Client: Which surface of the target does this binder cover?

Consultant: A patch of strands, neighbouring loops and helix on the SMI1-KNR4 cell-wall protein from Calidithermus terrae, possibly a single domain of it. Hydrophobic side chains lie there alongside acidic ones.

Client: The target sequence is MTIEERVYGLPTHLFVLYSHDGDQLDCLDCSQEDSPVVAWDNIDKQIIRRLAPSFLQYLEARAARFGELEGA

The starting binder, a 126-residue nanobody numbered sequentially along its chain, is QVQLQESGGGLVAAGGSLRLSCAASGNISGIQRYGWYRQAPGKERELVASIRSDGITDYADSVKGRFTISRDNAKNTVYLAMASLKPEDTAVYYCAALYMLYDSSGYYPLMAKMYWGQGTQVTVSS

Folding the sequences together gives this model.
Amino acid sequence: MTIEERVYGLPTHLFVLYSHDGDQLDCLDCSQEDSPVVAWDNIDKQIIRRLAPSFLQYLEARAARFGELEGA
Amino acid sequence: QVQLQESGGGLVAAGGSLRLSCAASGNISGIQRYGWYRQAPGKERELVASIRSDGITDYADSVKGRFTISRDNAKNTVYLAMASLKPEDTAVYYCAALYMLYDSSGYYPLMAKMYWGQGTQVTVSS
């Protein structure tokens, strides 16, 4: 369960979907109608890239990536 | 299956005040936060204020000290009190709610959806 935690320095329009040990946060950008997913660098306190244009595509990309690694 | 009904917009002179209301209905238990957004012609929609389910609020720098978001849990209604209004506050204001569905562990989001109201026009005359 992601209870919405208070993350110091996180812009108010970002909602944390997943944390990579607190160093990178995959966030829904709630400032935009399509709510794209971005990577927030929680050390340098900045958005470093867009991960997907929507939550659905974010899930699809993660599912596809998981499937590629299944044989590992 | 969340419906949002906005009210309270209108024409107001600069320096004036308005209070917007947003009544939420439907499956509201999954809502993680409410927000007020605005969109002026030719501009992108911007977040103005948000209120989390635990009551924590936040604001865009352009409205801090002038706008207040609040919530009446008994009425499932979110408000935006706007004071010291300026012509640049002219926009369509939208209420929005972020709905989240998690897996049985509660750790992994299965669905994230923004529900939007119809918008209410606020016009601030100079």

Consultant: All the structures and binding effects here are computed predictions rather than measurements. Each step changes the running best and is compared with it.

Client: What is the verdict on the binder's D to L at position 58 with A to L at position 112?

Consultant: Detrimental, by prediction. Binder D58 in CDR2 rests against target T12, and A112 in CDR3 against target F55. The variant has no reliable placement, so its new contacts are unknown. Leucine may crowd the space that alanine fills. The starting design remains the running best.

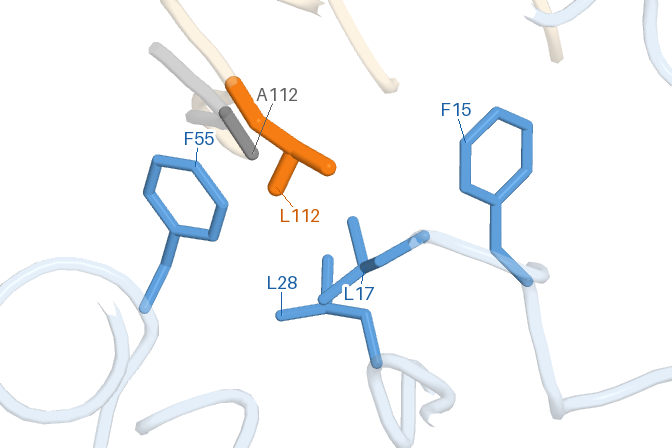
A to L at position 112, laid onto the earlier pose near target F15, L17, L28 and F55, with the old side chain gray, the new orange and the target blue. Here and below, any dashes link polar atoms that lie close in one sampled model; the text counts only contacts that most of the models share.

Client: Does Y to R at position 108 with M to G at position 111 strengthen binding?

Consultant: No, predicted binding gets weaker. These CDR3 residues only graze the target, Y108 at target Y18 and M111 at target F55. Such light contacts hardly explain why the pose becomes uncertain, though glycine could loosen the loop. Neither is kept.

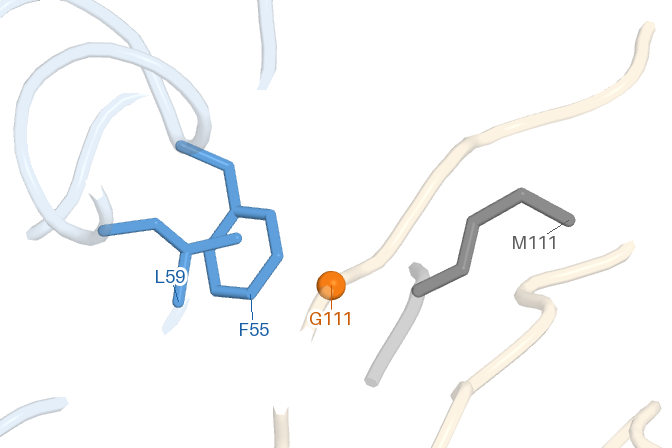
M to G at position 111, near target F55 and L59.

Client: Suppose R to E at position 33 and S to T at position 105 are introduced. What happens?

Consultant: Predicted binding weakens. Binder R33 in CDR1 forms a salt bridge with target E4, hydrogen-bonds to the target T12 backbone and lies against target F15. Binder S105 has no lasting contact. No dependable pose emerges, perhaps because glutamate brings negative charge near target E4. Both are dropped.

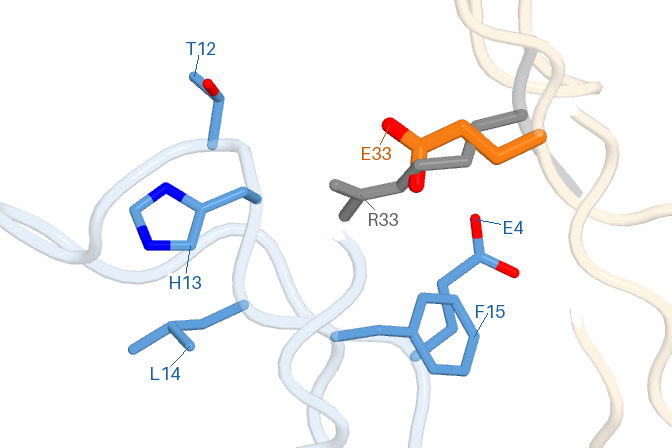
R to E at position 33, near target E4, T12 and F15.

Client: And the verdict on D to L at position 58 with M to Y at position 111?

Consultant: Predicted to be detrimental. Leucine removes the charge beside target T12, while tyrosine puts a rigid ring where methionine brushes target F55. The variant cannot be placed with confidence, and either change could be responsible. The running best stands.

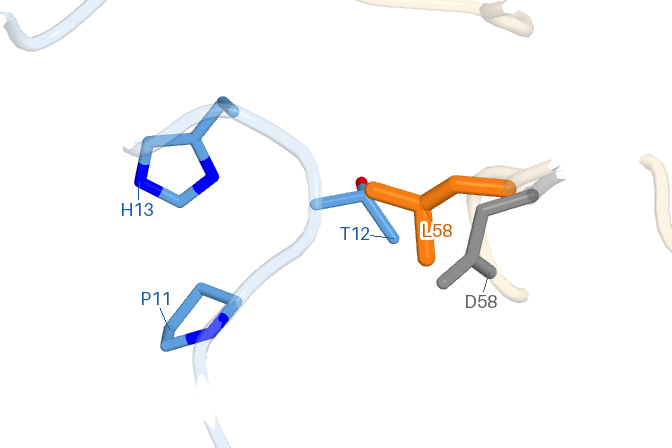
D to L at position 58, laid onto the earlier pose near target P11, T12 and H13.

Client: Does R to K at position 33 with D to E at position 58 help?

Consultant: No, modelled binding is weaker. Both charges survive, but lysine lacks arginine's flat tip beside target F15, and glutamate is longer than the aspartate at target T12. The pose is unresolved, suggesting that shape matters beyond charge. The pair is discarded.

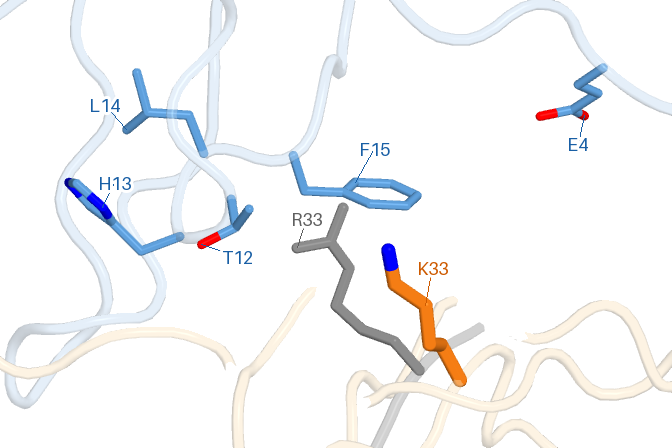
R to K at position 33, near target E4, T12 and F15.

Client: What if we try R to S at position 33 and M to F at position 100?

Consultant: Binding is expected to weaken. Binder R33 and M100, the latter in CDR3, both lean on target F15. Serine may cover too little of that ring, and phenylalanine may fit less readily than flexible methionine. No trustworthy pose settles the question, and neither stays.

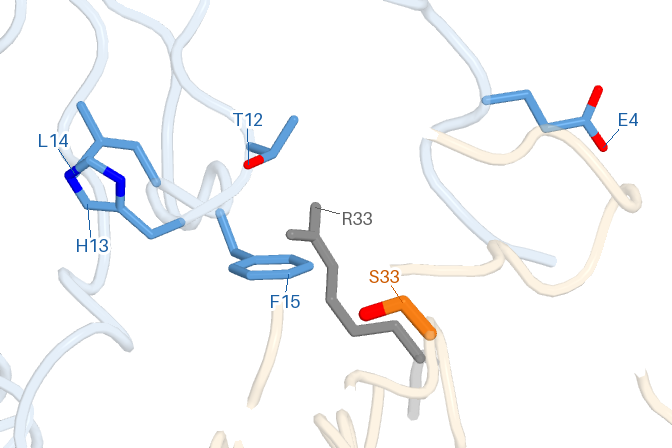
R to S at position 33, near target E4, T12 and F15.

Client: How do you judge L to F at position 98 with G to N at position 106?

Consultant: Detrimental, in the prediction. In CDR3, L98 meets target F15 and G106 skims target T2. The variant finds no clear position. A larger ring might crowd target F15, or losing glycine might restrict the loop. We keep the running best.

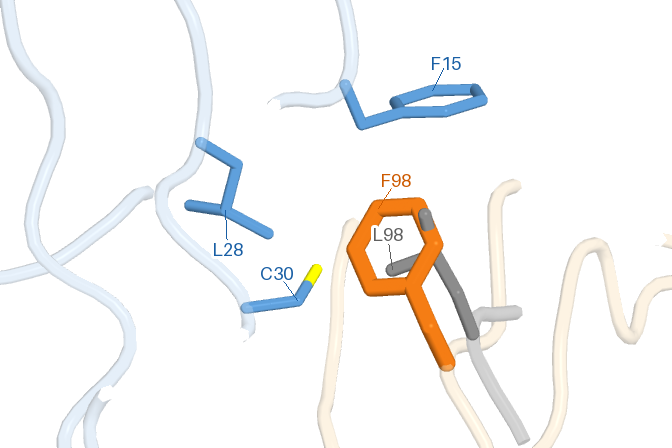
L to F at position 98, near target F15, L28 and C30.

Client: Is binding stronger with A to V at position 112 and M to E at position 114?

Consultant: No, it is predicted to be weaker. Valine adds branching against target F55, and glutamate adds charge where binder M114 lightly meets target C30 and S35. Nearby target E33 might repel it, but the pose is too uncertain to tell. Both are set aside.

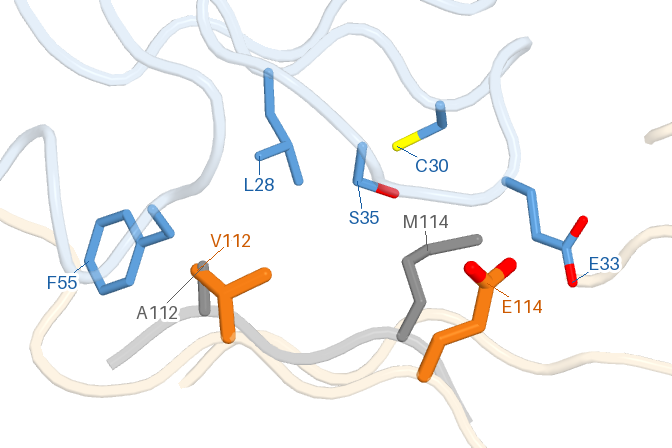
A to V at position 112 and M to E at position 114, near target L28, C30, E33, S35 and F55.

Client: Suppose we make S to Q at position 50 and A to L at position 112?

Consultant: Binding would probably weaken, going by the prediction. Binder S50 in CDR2 only just reaches target T12, while A112 sits against target F55. Both side chains grow and the placement becomes doubtful, so crowding is plausible. Neither carries forward.

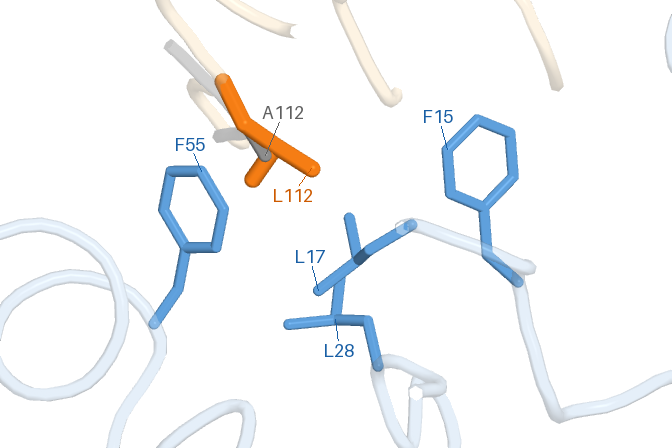
A to L at position 112, near target F15, L17, L28 and F55.

Client: Your verdict on R to T at position 52 with M to G at position 111?

Consultant: The prediction is detrimental. Binder R52 in CDR2 lies along target E4, forming a salt bridge and a hydrogen bond to its backbone. Threonine lacks that reach and charge, and glycine removes the side chain near target F55. No convincing pose remains, and the running best holds.

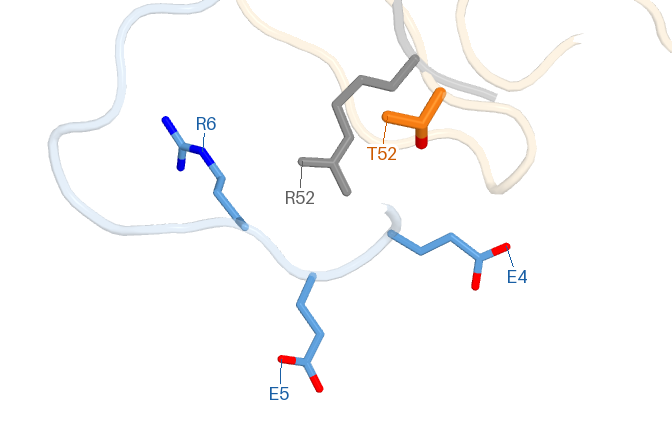
R to T at position 52, near target E4, E5 and R6.

Client: Do D to P at position 58 and L to P at position 110 strengthen binding?

Consultant: No, computed binding gets weaker. Binder D58 contacts target T12, and L110 in CDR3 grazes target F55 and L59. Proline restricts the backbone and removes its hydrogen-bond donor, which may explain the unsettled pose. Both are dropped.

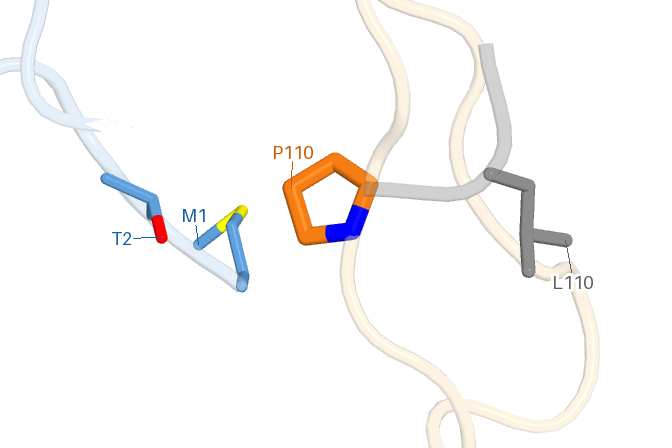
L to P at position 110, laid onto the earlier pose near target M1 and T2.

Client: What would L to M at position 98 and S to F at position 105 do?

Consultant: They are predicted to weaken binding. Methionine replaces branched leucine against target F15, and phenylalanine adds a hydrophobic ring at a CDR3 position without a steady partner. The variant has no secure placement; leucine's shape may matter, but that is not isolated. Neither is retained.

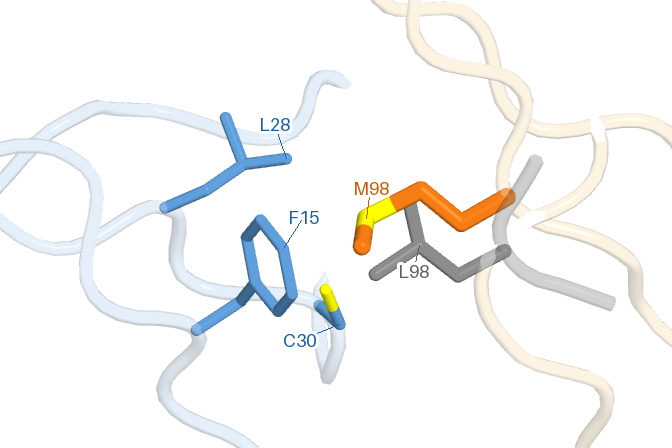
L to M at position 98, near target F15, L28 and C30.

Client: What is the verdict on D to L at position 58 with M to L at position 100?

Consultant: Detrimental, as modelled. Leucine loses aspartate's charge at target T12 and methionine's reach at target F15, and the pose is again unreliable. Every pair so far that replaces binder D58 loses, which casts suspicion on that change without proving it. The running best is unchanged.

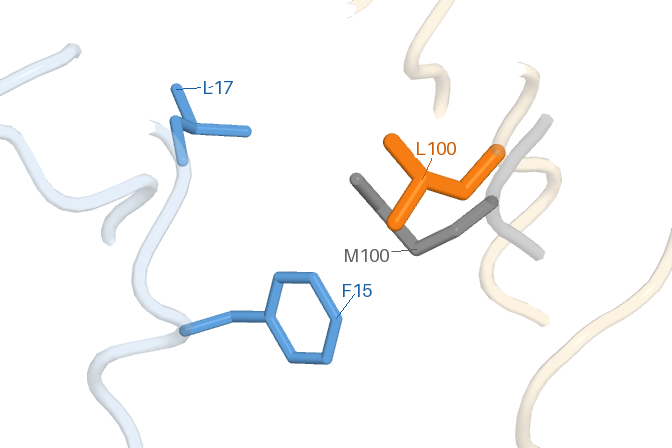
M to L at position 100, near target F15 and L17.

Client: Does Y to M at position 102 with A to L at position 112 improve binding?

Consultant: No, the prediction is weaker binding. Binder Y102 in CDR3 gives up the ring that rests on target T2, and leucine again adds bulk at target F55. No pose is credible enough to show replacement contacts. We still have the starting design.

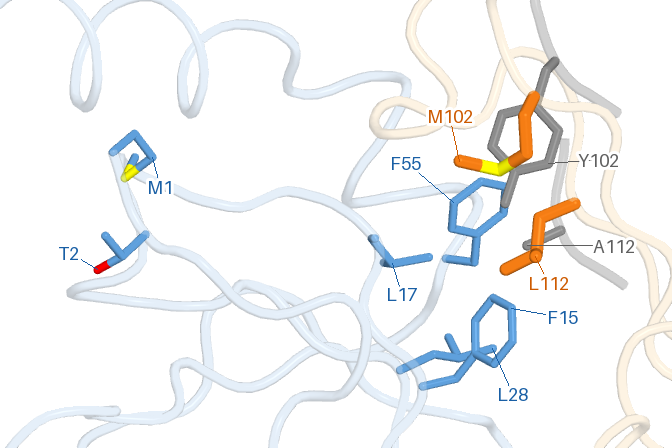
A to L at position 112 and Y to M at position 102, near target M1, T2, F15, L17, L28 and F55.

Client: Suppose R to F at position 33 and Y to R at position 108 go in. What happens?

Consultant: Predicted binding improves greatly. Position 33 gives up its salt bridge to target E4 and hydrogen bond to target T12, and F33 instead nestles against target H13, F15 and C30. Binder R108 makes no steady contact, where tyrosine brushed target Y18.

Binder R52 shifts too. It stops lying along target E4 and bonding to its backbone, and now hydrogen-bonds to the target T12 backbone while resting on target T12 and F15. Binder Y37 loses its packing against target C30. An aromatic ring plausibly suits this largely nonpolar site better than the charged or small residues tried, although the substitutions are not tested separately. Both enter the new running best.

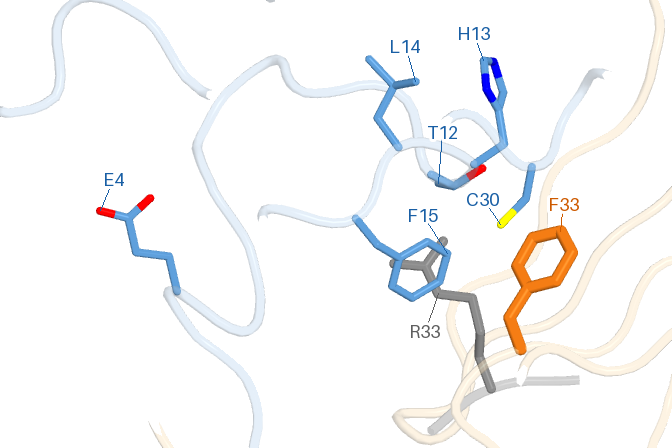
R to F at position 33, near target E4, T12, H13, F15 and C30.

Client: And the verdict on D to E at position 54 with Y to R at position 107?

Consultant: Beneficial, by prediction. Position 54 in CDR2 has no steady contact before or after. In CDR3, Y107 touches target M1, whereas R107 has no lasting partner. Elsewhere, binder R52 gains a hydrogen bond to the target L14 backbone. That may help, but the substituted residues' own contacts don't explain the gain. Both carry forward into the running best.

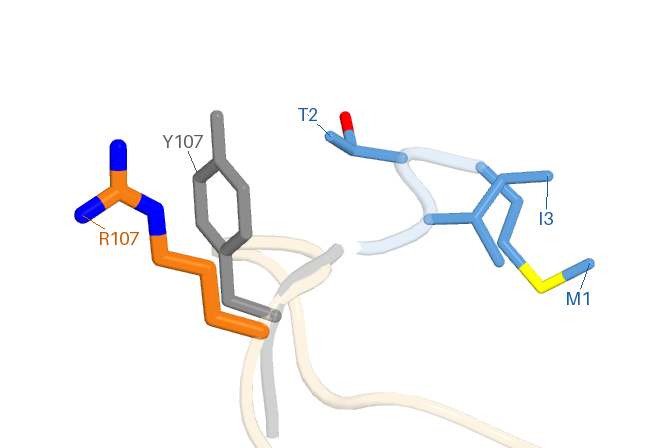
Y to R at position 107, near target M1, T2 and I3.

Client: Does R to F at position 107 with L to W at position 110 strengthen binding?

Consultant: No, predicted binding gets weaker. Binder F107 gains contact with target M1 and T2, but W110 only skims target F55 and L59, as leucine does. Meanwhile binder P109 comes away from target F55. The rings may shift CDR3 off that hydrophobic contact. Neither is kept.

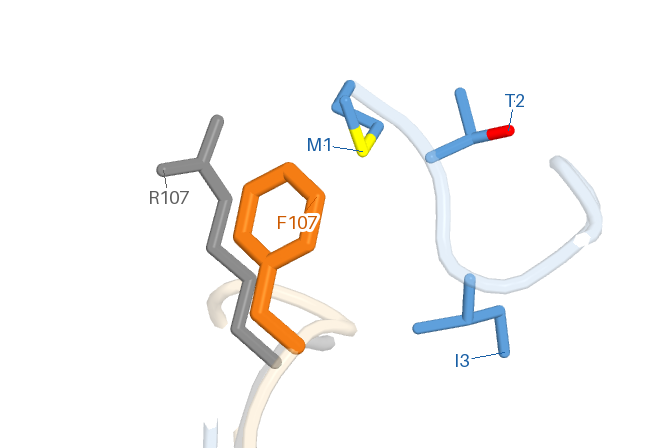
R to F at position 107, near target M1, T2 and I3.

Client: What if we introduce I to L at position 56 and A to V at position 112?

Consultant: Binding is expected to weaken. In CDR2, L56 keeps isoleucine's contact with target R6 and adds target T12. Binder V112 keeps target F55 and adds target L28. However, binder R52 now lies close to target R6, and repulsion between these positive charges may outweigh the extra packing. The running best stays.

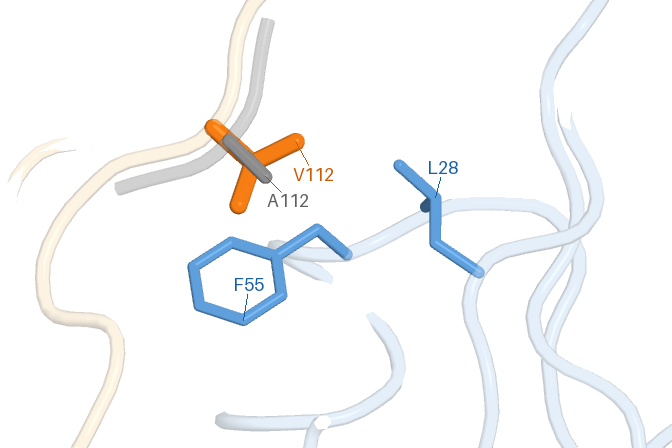
A to V at position 112, near target L28 and F55.

Client: How do you judge R to T at position 52 with L to F at position 98?

Consultant: Strongly detrimental, by prediction. Binder R52 here hydrogen-bonds to the target T12 and L14 backbones and rests on target T12 and F15, while L98 fits against target F15, L28 and C30. The variant has no reliable pose. Threonine is probably too short for those bonds, and phenylalanine may overfill leucine's space. Both are discarded.

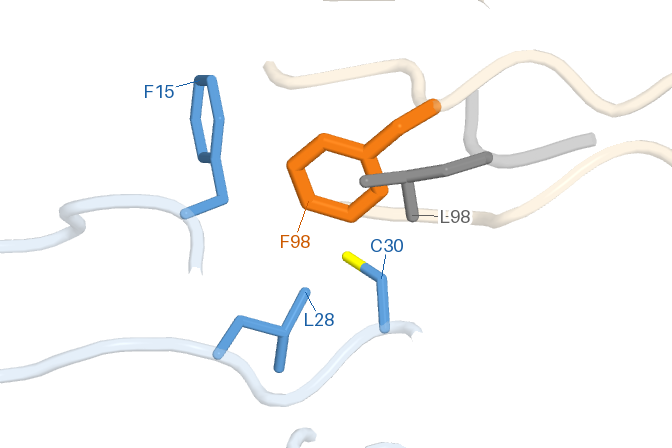
L to F at position 98, near target F15, L28 and C30.

Client: Which design is best overall?

Consultant: The one carrying R to F at position 33, D to E at position 54, Y to R at position 107 and Y to R at position 108. It is predicted to bind far better than the start, with moderate confidence in its interface.

Its sequence is QVQLQESGGGLVAAGGSLRLSCAASGNISGIQFYGWYRQAPGKERELVASIRSEGITDYADSVKGRFTISRDNAKNTVYLAMASLKPEDTAVYYCAALYMLYDSSGRRPLMAKMYWGQGTQVTVSS

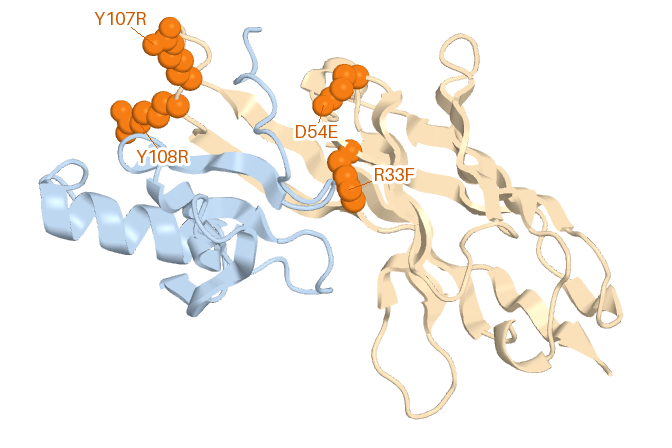
The whole final complex, with the target pale blue, the binder pale orange and side chains that differ from the start as orange spheres.

Client: So what does this target want from a binder?

Consultant: The predictions favor a closely fitted, largely hydrophobic cover over target F15: an aromatic ring at binder position 33, leucine at 98 and methionine at 100, with binder Q32 alongside. They favor a long hydrogen-bond donor, arginine, at binder position 52 to reach the target T12 and L14 backbones, and keeping binder D58 beside target T12. Compact binder P109 and A112 cover target F55. The binder's framework contributes too, with Y37 bonding to the target C30 backbone, R45 forming a salt bridge with target E33, and W116 lying against that same glutamate.

The predictions disfavor charged or small residues at binder position 33, shortening 52, enlarging 98 or 112, and bringing binder R52 close to target R6. Because every substitution comes paired with another, these preferences are inferences. Extra contacts alone do not ensure better predicted binding.